# Mutating an antibody Fv against a basic patch of toxin YoeB

The surface covered by this antibody Fv was a largely basic patch of the bacterial toxin YoeB. A helix rich in lysine and arginine formed most of it, with a proline at its start and a neighbouring strand and loop supplying further charged side chains and a tyrosine.

Target sequence: MEIFLTEEFQKRYQELPKTIQRKAEKRENLFHQNPFHPSLHTEKIEPKGKEVWSFRIDKRYRIFFRFIDGGKTLFLTVGPHDWIYKIRF

Starting Fv: VH: EVQLVQSGAEVKKPGESLKISCKGSGYKLTDGYIGWVRQMPGKGLEWMGMILPHDSFTYYSEKFKVQVTISADKSISTAYLQWSSLKASDTAMYYCARGSEESEFAFDYWGQGTLVTVSS VL: DIVMTQTPLSLSVTPGQPASISCRSSQSLLDEFGDTKLHWYLQKPGQSPQLLIYEVSNRDSGVPDRFSGSGSGTDFTLKISRVEAEDVGVYYCMQGVEPPLTFGQGTKVEIK

Computed backbone of the complex, before any changes:
């Protein structure tokens, strides 16, 4: 599976504390193996119907992404869990 | 070199307020957790809580959740432990410690401790 | 809360002899990534605690190789192959898998 990063994702990732970045790397490795691994708590962001998903870094942070053609994945942004209710794609 | 330097010893009376500090240097304080650990005289170590200074997200032990406030000022690389009303049972040594780069909740550097004495 | 139980609570050791400290947790300390979040600290008399071993068996920087850690799941051991005078103090295990972080009661190691 190929993973592509937006400029927004790269910017937000660089702003994370290193302790969160290290957890994100472990979760990204797990995601690469199985996007629906139970520990990721992968879920579709429903209110807007934009085919946006998230998976959990820890209790506080999630990666927001979209599946795209050819079995590829696009990472859109990373941020606090409560962005599920706020963020627009 | 990584260092955590705590504020000096305190002698207080019951009912007084207190805020003790933990200043980090030699690394970016916002990159990991700062924890607070209590040691009562002659007793073991008790984890009180921890803060991620980046966004001030804080975990508390339930025992201490109502009794203390943990905070940070990232502009001066400092974490704080604060009581609004001290009790004699708060007499203890208080340590700050940082989470390591290798394991976020393994405390690899500790402050020198702040002795707080609360007596009538 | 995860309860950490150390045995023995006190050890008296002849210099140059081995020492062994057991730590048991009420729950597995294995996280979802396969790392076991069991850590060991030493508090020498009059000093702050210092990290000895993180994640079961990894020595922190500057820790002598006479200190070793082992175990898995809920059962862990710290060993000192040859106790030296500078090793006296109280040894604590701690779990770092989930808040609230919890310490064992401590094991006091003395030279006889």
């Amino acid at each position: 599976m190929e993973i592509f990063l937006t400029e927004e994702f790269q910017k937000r990732y660089q702003e994370l504390p290193k302790t969160i970045q290290r957890k994100a790397e472990k979760r990204e490795n797990l995601f690469h193996q199985n996007p629906f691994h139970p520990s990721l708590h992968t879920e579709k962001i429903e209110p807007k119907g934009k085919e946006v998903w998230s998976f959990r870094i820890d209790k506080r942070y999630r990666i927001f992404f979209r599946f795209i053609d050819g079995g590829k994945t696009l990472f859109l942004t990373v941020g606090p869990h409560d962005w599920i209710y706020k963020i627009r794609f | 070199e990584v260092q955590l330097v705590q504020s000096g010893a305190e002698v207080k009376k019951p009912g007084e307020s207190l805020k003790i500090s933990c200043k980090g240097s030699g690394y970016k304080l916002t990159d990991g957790y700062i924890g607070w650990v209590r040691q009562m005289p002659g007793k073991g170590l008790e984890w009180m809580g921890m803060i991620l200074p980046h966004d001030s997200f804080t975990y508390y032990s339930e025992k201490f959740k109502v009794q203390v406030t943990i905070s940070a000022d990232k502009s001066i690389s400092t974490a704080y432990l604060q009581w609004s009303s001290l009790k004699a049972s708060d007499t203890a040594m208080y340590y700050c410690a940082r989470g390591s780069e290798e394991s976020e909740f393994a405390f690899d550097y500790w402050g020198q401790g702040t002795l707080v004495t609360v007596s009538s | 809360d995860i309860v950490m139980t150390q045995t023995p609570l006190s050890l008296s050791v002849t210099p140059g002899q081995p020492a062994s400290i057991s730590c048991r947790s009420s729950q597995s300390l294995l996280d979802e990534f396969g790392d076991t979040k069991l850590h060991w600290y030493l508090q020498k008399p009059g000093q702050s605690p210092q990290l000895l071993i993180y994640e079961v068996s990894n020595r922190d920087s500057g820790v002598p190789d006479r200190f070793s850690g082992s175990g898995s799941g809920t059962d862990f051991t710290l060993k000192i192959s040859r106790v030296e005078a500078e090793d006296v103090g109280v040894y604590y295990c701690m779990q770092g898998v989930e808040p609230p972080l919890t310490f064992g009661q401590g094991t006091k190691v003395e030279i006889k």

Every structure and outcome here was computed, not measured, with binding predicted from a model's score for the interface. Binder residues carry H: or L: for the heavy or light chain, and target residues have no prefix. Numbering runs sequentially along each chain and follows no antibody scheme.

In the starting model, CDR-H1 met K18 and T19 at the start of the helix, while CDR-H2 spanned P17, I20, R60 and Y61. CDR-H3 reached T19, R22 and K23, and CDR-L1 lay farther along, over K26 and R27. Each round mutated the running best, initially this design.

## Round 1: H:30 and H:55

Mutating T to H at position H:30 and D to E at position H:55 gave a variant predicted to bind far worse. H:T30 had only grazed P17, whereas H:D55 had formed a salt bridge with R60 and a hydrogen bond to Y61. Glutamate kept the charge, but its extra methylene may have misplaced the carboxylate. The variant could not be placed reliably, and the bulkier histidine could also have been responsible.

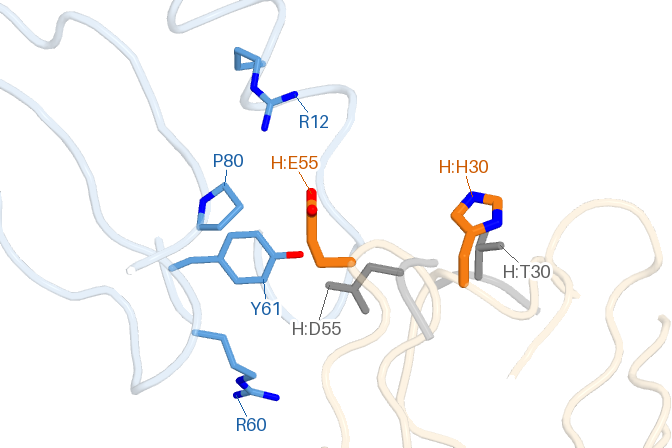
D to E at H:55 and T to H at H:30 are shown near R12, R60 and Y61, with old side chains gray, new ones orange and target residues blue. These views use one predicted model apiece and draw its polar contacts as dashes; the text follows the consensus of the predictions, so the two can differ.

## Round 2: H:104 and L:33

E to M at position H:104 with F to H at position L:33 was far inferior by the score. H:E104 had hydrogen-bonded to T19 and paired with K23, and L:F33 had rested against K26 and R27. No dependable pose emerged, but methionine could not have kept the salt bridge, and histidine offered less nonpolar surface.

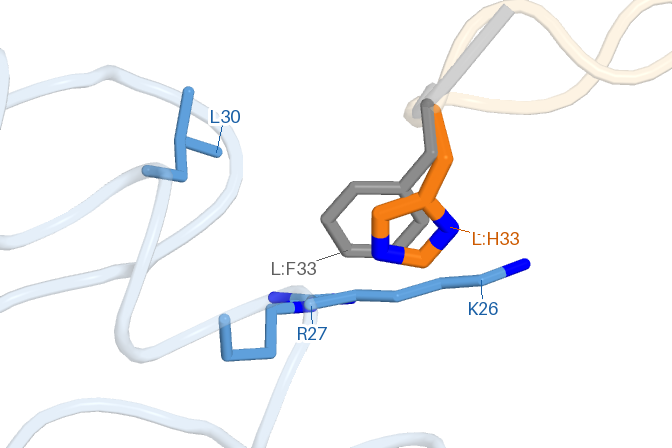
F to H at L:33 is overlaid on the earlier pose beside K26, R27 and L30.

## Round 3: L:32 and L:37

Together, E to Y at position L:32 and K to W at position L:37 were expected to reduce affinity sharply. L:E32 had bridged to R27 and touched S39, while L:K37 had sat near the like charge of K26. Any relief of that repulsion was presumably outweighed by the lost carboxylate or the added bulk in CDR-L1, though the model was too uncertain to say which.

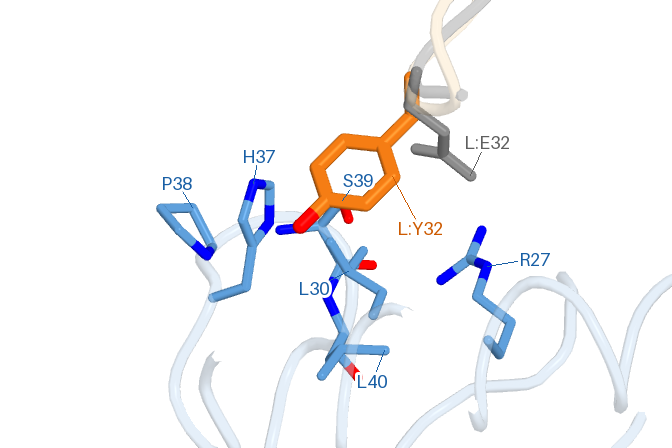
E to Y at L:32 is superimposed on the earlier pose near R27, L30 and S39.

## Round 4: H:55 and H:57

D to Y at position H:55 and F to Q at position H:57 were jointly predicted to be very harmful. Both original CDR-H2 residues had held R60, the aspartate by charge and the phenylalanine by packing. Disturbing both may have released the arginine, although no trustworthy structure was available to confirm it.

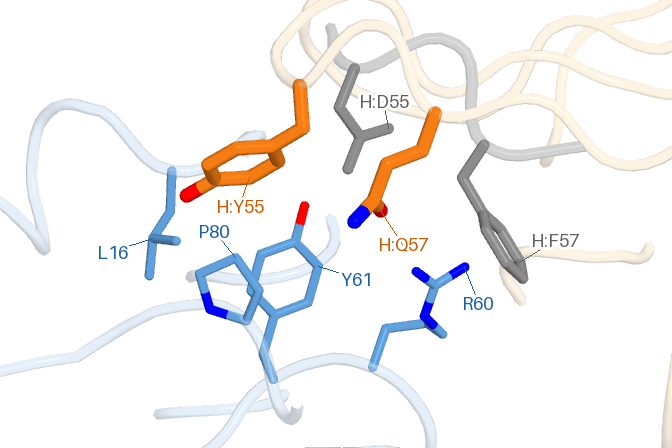
D to Y at H:55 and F to Q at H:57 appear with L16, R60 and Y61.

## Round 5: H:57 and H:101

The same F to Q at position H:57, now with E to W at position H:101, was predicted to bind much worse. In CDR-H3, H:E101 had engaged R22 through packing, a salt bridge and a backbone hydrogen bond. A large neutral indole seemed a poor substitute, but the binding mode was unresolved, and losing the ring against R60 remained a possible cause.

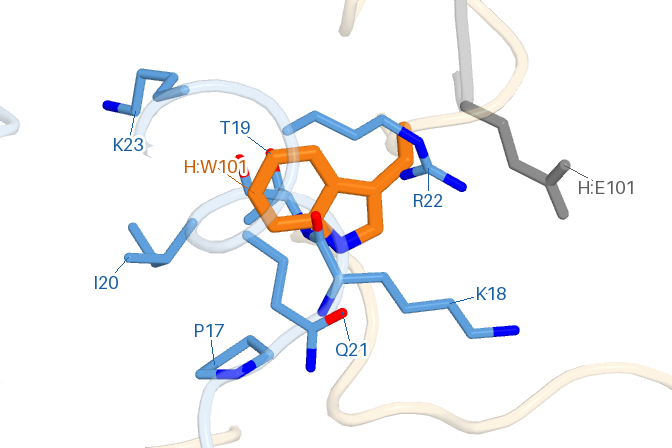
E to W at H:101 is laid onto the earlier pose along the target segment from P17 to K23.

## Round 6: H:55 and H:104

By the score, D to L at position H:55 plus E to Y at position H:104 was greatly inferior. The pair removed the carboxylates facing R60 and K23, and the model found no convincing placement. Neutral side chains probably could not make up for the lost charge pairing.

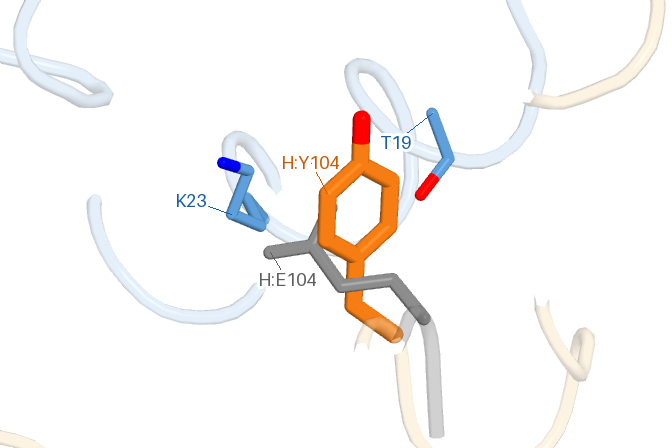
E to Y at H:104 is overlaid on the earlier pose next to T19 and K23.

## Round 7: H:31 and L:32

D to N at position H:31 and E to D at position L:32 were expected to reduce affinity greatly. H:D31 had packed against K18 and hydrogen-bonded to the backbones of K18 and T19. Aspartate suits the start of a helix, where exposed amides favor a negative charge, so asparagine may have served less well. The shorter acid at L:32 may also have fallen short of R27, but the uncertain pose left both ideas untested.

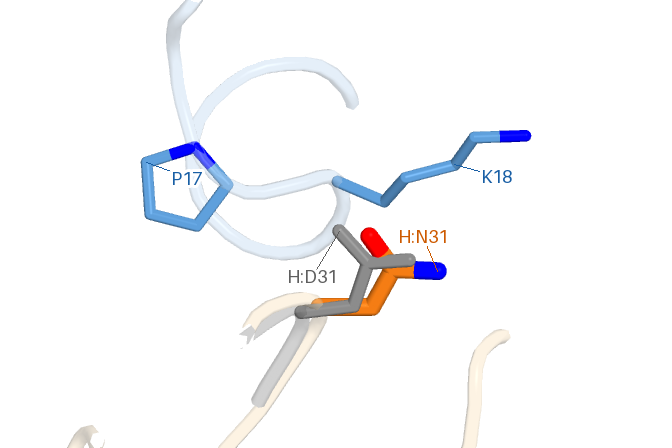
D to N at H:31 is shown beside P17 and K18.

## Round 8: H:31 and L:32

Combining D to N at position H:31 with E to Y at position L:32 was predicted to be severely harmful. The acids at the helix start and at R27 were both gone, and no reliable complex resulted. The recurring asparagine was a suspect, but it was never tested alone, and the starting design remained the running best.

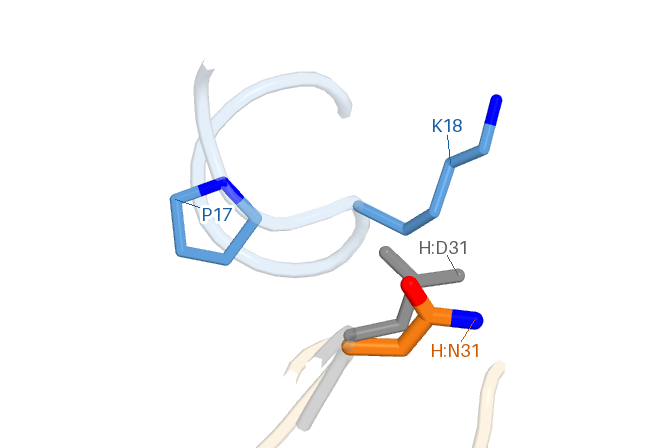
P17 and K18 are drawn with this variant's D to N at H:31.

## Round 9: H:54 and L:33

With H to Y at position H:54 and F to D at position L:33, the Fv was predicted to bind better. H:Y54 lay against P17 as the histidine had, a familiar pairing of aromatic ring and proline. L:D33 kept the packing on K26 and replaced the ring's contact with R27 by salt bridges to K23 and R27.

Meanwhile, H:E104 lost its packing and salt bridge with K23, and H:E101 its packing on R22. The new charge pairs, the larger ring or both apparently outweighed those losses. Both mutations entered the running best.

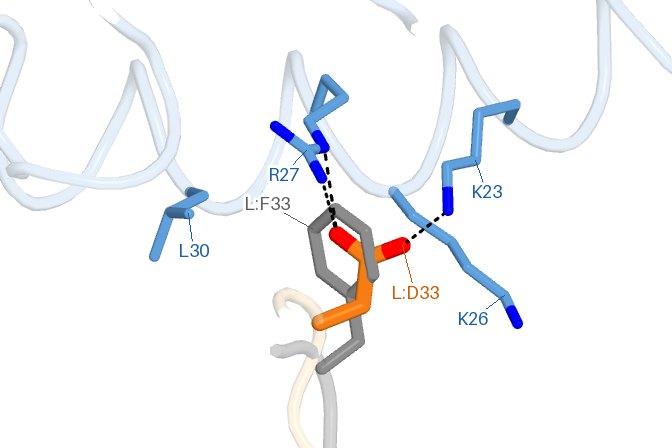
F to D at L:33 is shown among K23, K26, R27 and L30.

## Round 10: H:55 and L:35

D to S at position H:55 with D to A at position L:35 was far inferior to the new running best by the score. The aspartates had paired with R60 and K26, on different sides of the site. Neither small neutral replacement could form a salt bridge, which plausibly explained why the model no longer settled on a pose.

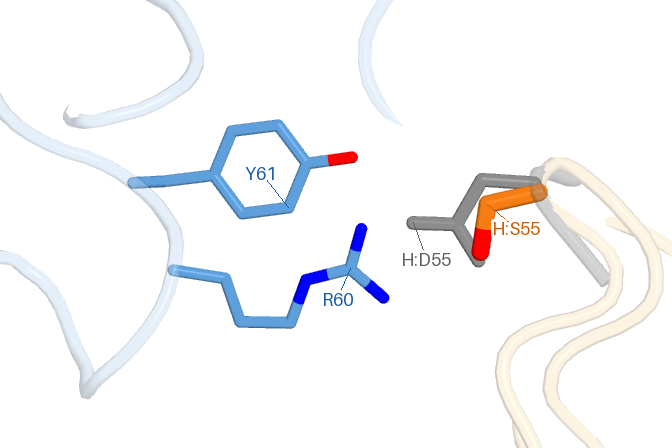
D to S at H:55 is superimposed on the earlier pose by R60 and Y61.

## Round 11: H:54 and H:57

Y to E at position H:54 and F to P at position H:57 produced an Fv predicted to bind much worse. CDR-H2 gave up the aromatic rings that had covered P17 and R60, and its new contacts could not be established. Glutamate probably gained little opposite the uncharged P17, and the introduced proline may have distorted the loop.

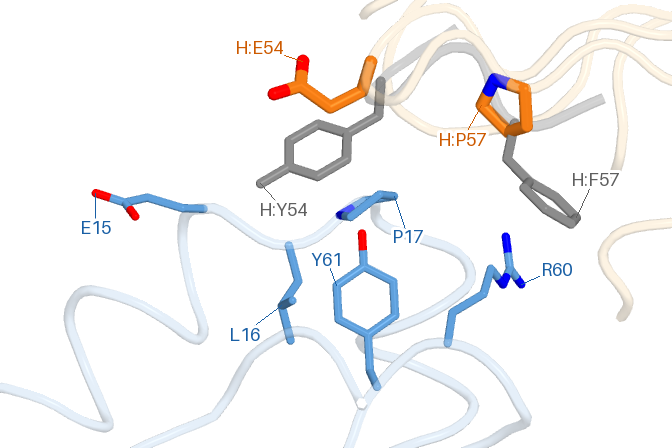
Y to E at H:54 and F to P at H:57 appear with E15, P17, R60 and Y61.

## Round 12: H:54 and H:55

Changing Y to L at position H:54 and D to K at position H:55 was predicted to be very harmful. Leucine removed the aromatic face from P17, and lysine put a positive charge where an acid had paired with R60. Repulsion was a likely contributor, though there was no credible pose in which to check it.

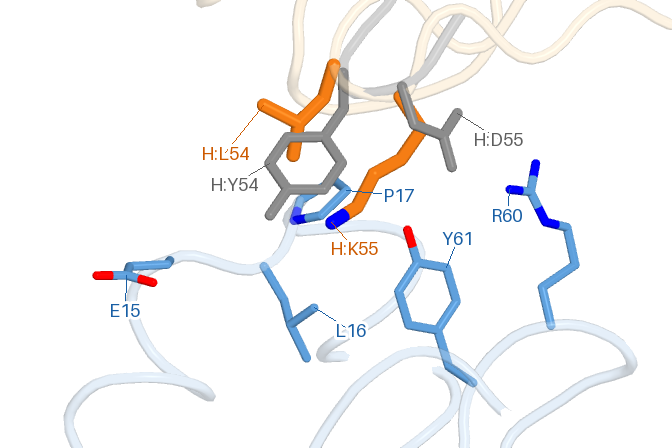
D to K at H:55 and Y to L at H:54 are laid onto the earlier pose near P17, R60 and Y61.

## Round 13: H:54 and L:32

Y to W at position H:54 alongside E to Y at position L:32 was expected to reduce affinity. H:W54 still covered P17 and also reached E15, while L:Y32 kept the contact with S39 but lost the salt bridge to R27.

L:D33 switched its pairing from K23 and R27 to K26, and H:D31 lost its hydrogen bond to the K18 backbone. H:E101 regained its packing on R22 and H:E104 its bridge to K23. Depriving R27 of its acidic partners may have cost more than these gains returned, although the tryptophan could not be excluded.

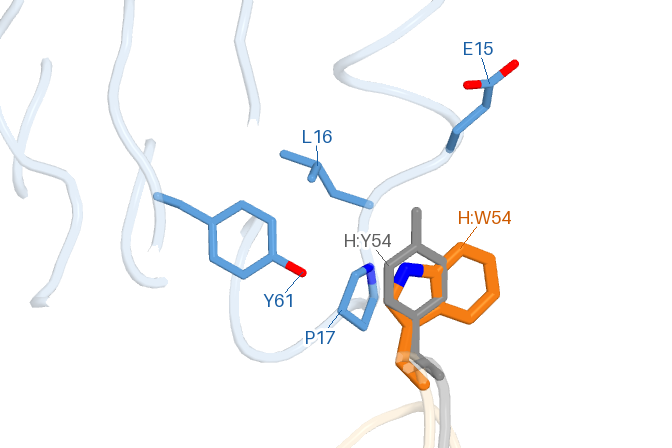
Y to W at H:54 is shown with E15, L16, P17 and Y61.

## Round 14: H:32 and H:57

G to L at position H:32 with F to D at position H:57 was superior by the score. H:D57 preserved the packing against R60 and added salt bridges to K59 and R60, a natural match for this basic loop. H:L32, like the glycine, only brushed T19.

Nearby, H:Y33 and H:L52 closed onto T19 and H:E101 onto K18, while L:D33 lost its bridge to K23. The aspartate offered the more obvious explanation, but the leucine may have helped to reorganize the packing. Both were carried forward.

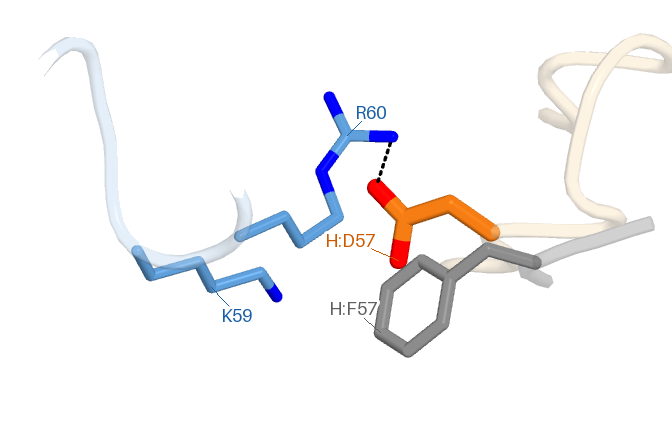
F to D at H:57 is shown beside K59 and R60.

## Round 15: H:30 and L:33

T to S at position H:30 and D to Y at position L:33 were together expected to enhance affinity. Serine, like threonine, made only marginal contact with P17. L:Y33 surrendered the salt bridge to R27 but extended the packing from K26 to K23 and R27, and hydrogen-bonded to the backbone of I57. Its neighbour L:E32 left S39 and gained a salt bridge to R56.

Tyrosine probably suited this spot because its ring could lie on the aliphatic stems of lysine and arginine while its hydroxyl reached the strand. The pair joined the running best.

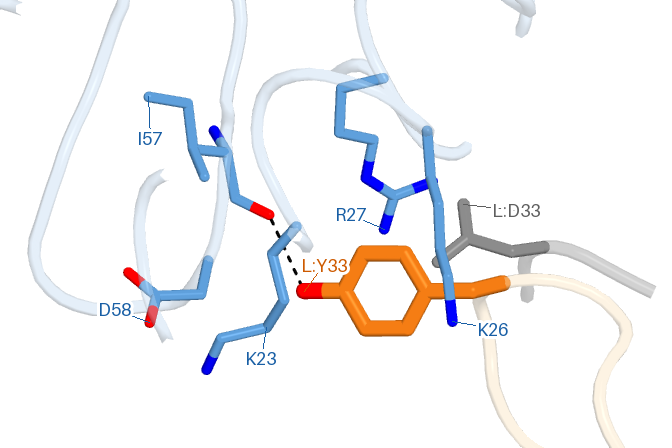
D to Y at L:33 appears among K23, K26, R27, I57 and D58.

## Round 16: H:30 and H:104

After S to N at position H:30 and E to D at position H:104, the Fv was predicted to bind far worse. H:N30 still only skimmed P17. H:D104 kept the hydrogen bond to T19 and the bridge to K23, and added a bridge to R22, but no longer packed against K23.

Elsewhere, H:Y33 came off T19, H:Y59 lost a hydrogen bond to K59, and L:K37 was no longer close to K26. The shorter acid may have shifted the Fv, but these mixed changes did not readily explain so large a drop. Neither mutation was kept.

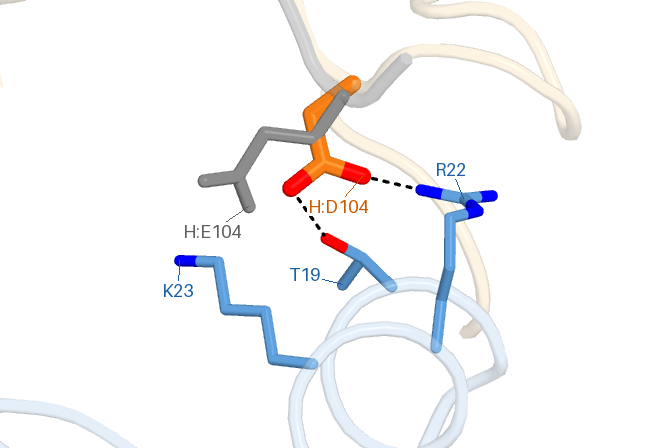
E to D at H:104 is shown with T19, R22 and K23.

## The overall best design

The design from round 15 was the overall best and was predicted to bind far better than the start. It carried the new residues H:S30, H:L32, H:Y54, H:D57 and L:Y33, and its interface was modelled with confidence.

Final Fv: VH: EVQLVQSGAEVKKPGESLKISCKGSGYKLSDLYIGWVRQMPGKGLEWMGMILPYDSDTYYSEKFKVQVTISADKSISTAYLQWSSLKASDTAMYYCARGSEESEFAFDYWGQGTLVTVSS VL: DIVMTQTPLSLSVTPGQPASISCRSSQSLLDEYGDTKLHWYLQKPGQSPQLLIYEVSNRDSGVPDRFSGSGSGTDFTLKISRVEAEDVGVYYCMQGVEPPLTFGQGTKVEIK

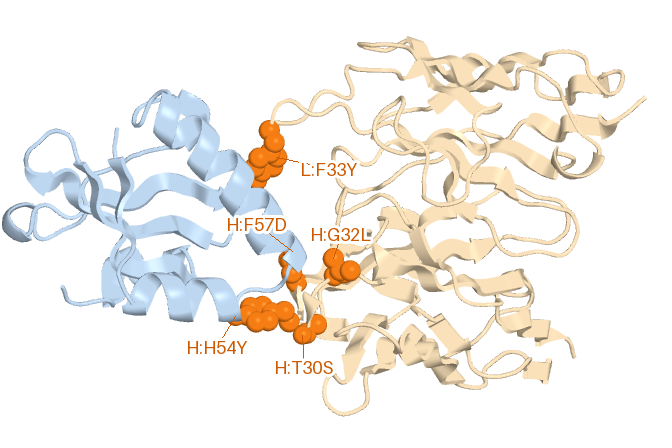
The whole final complex is shown with the target pale blue, the binder pale orange and the side chains that differ from the start as orange spheres.

## What this target wanted from a binder

The predictions favored carboxylates at specific points around the basic patch. H:D55 and H:D57 held R60, H:E101 paired with K18, H:E104 with K23, L:E32 with R27 and R56, and L:D35 with K26. H:D31 engaged the backbone at the start of the helix.

Between these charges, they favored close packing: an aromatic ring at H:54 over P17, with tyrosine in the best design, and H:L32, H:Y33 and H:L52 around T19. At L:33 an acid was compatible with improvement, but the best design used a tyrosine that combined packing with a backbone hydrogen bond.

Because mutations always came in pairs, these preferences remained inferences. The predictions argued most consistently against replacing H:D55, and also against neutralizing H:D31, H:E101, H:E104, L:E32 or L:D35, or removing the ring at H:54. Even exchanges between aspartate and glutamate occurred only in variants that were far inferior by the score, suggesting that each acid needed suitable reach as well as a negative charge.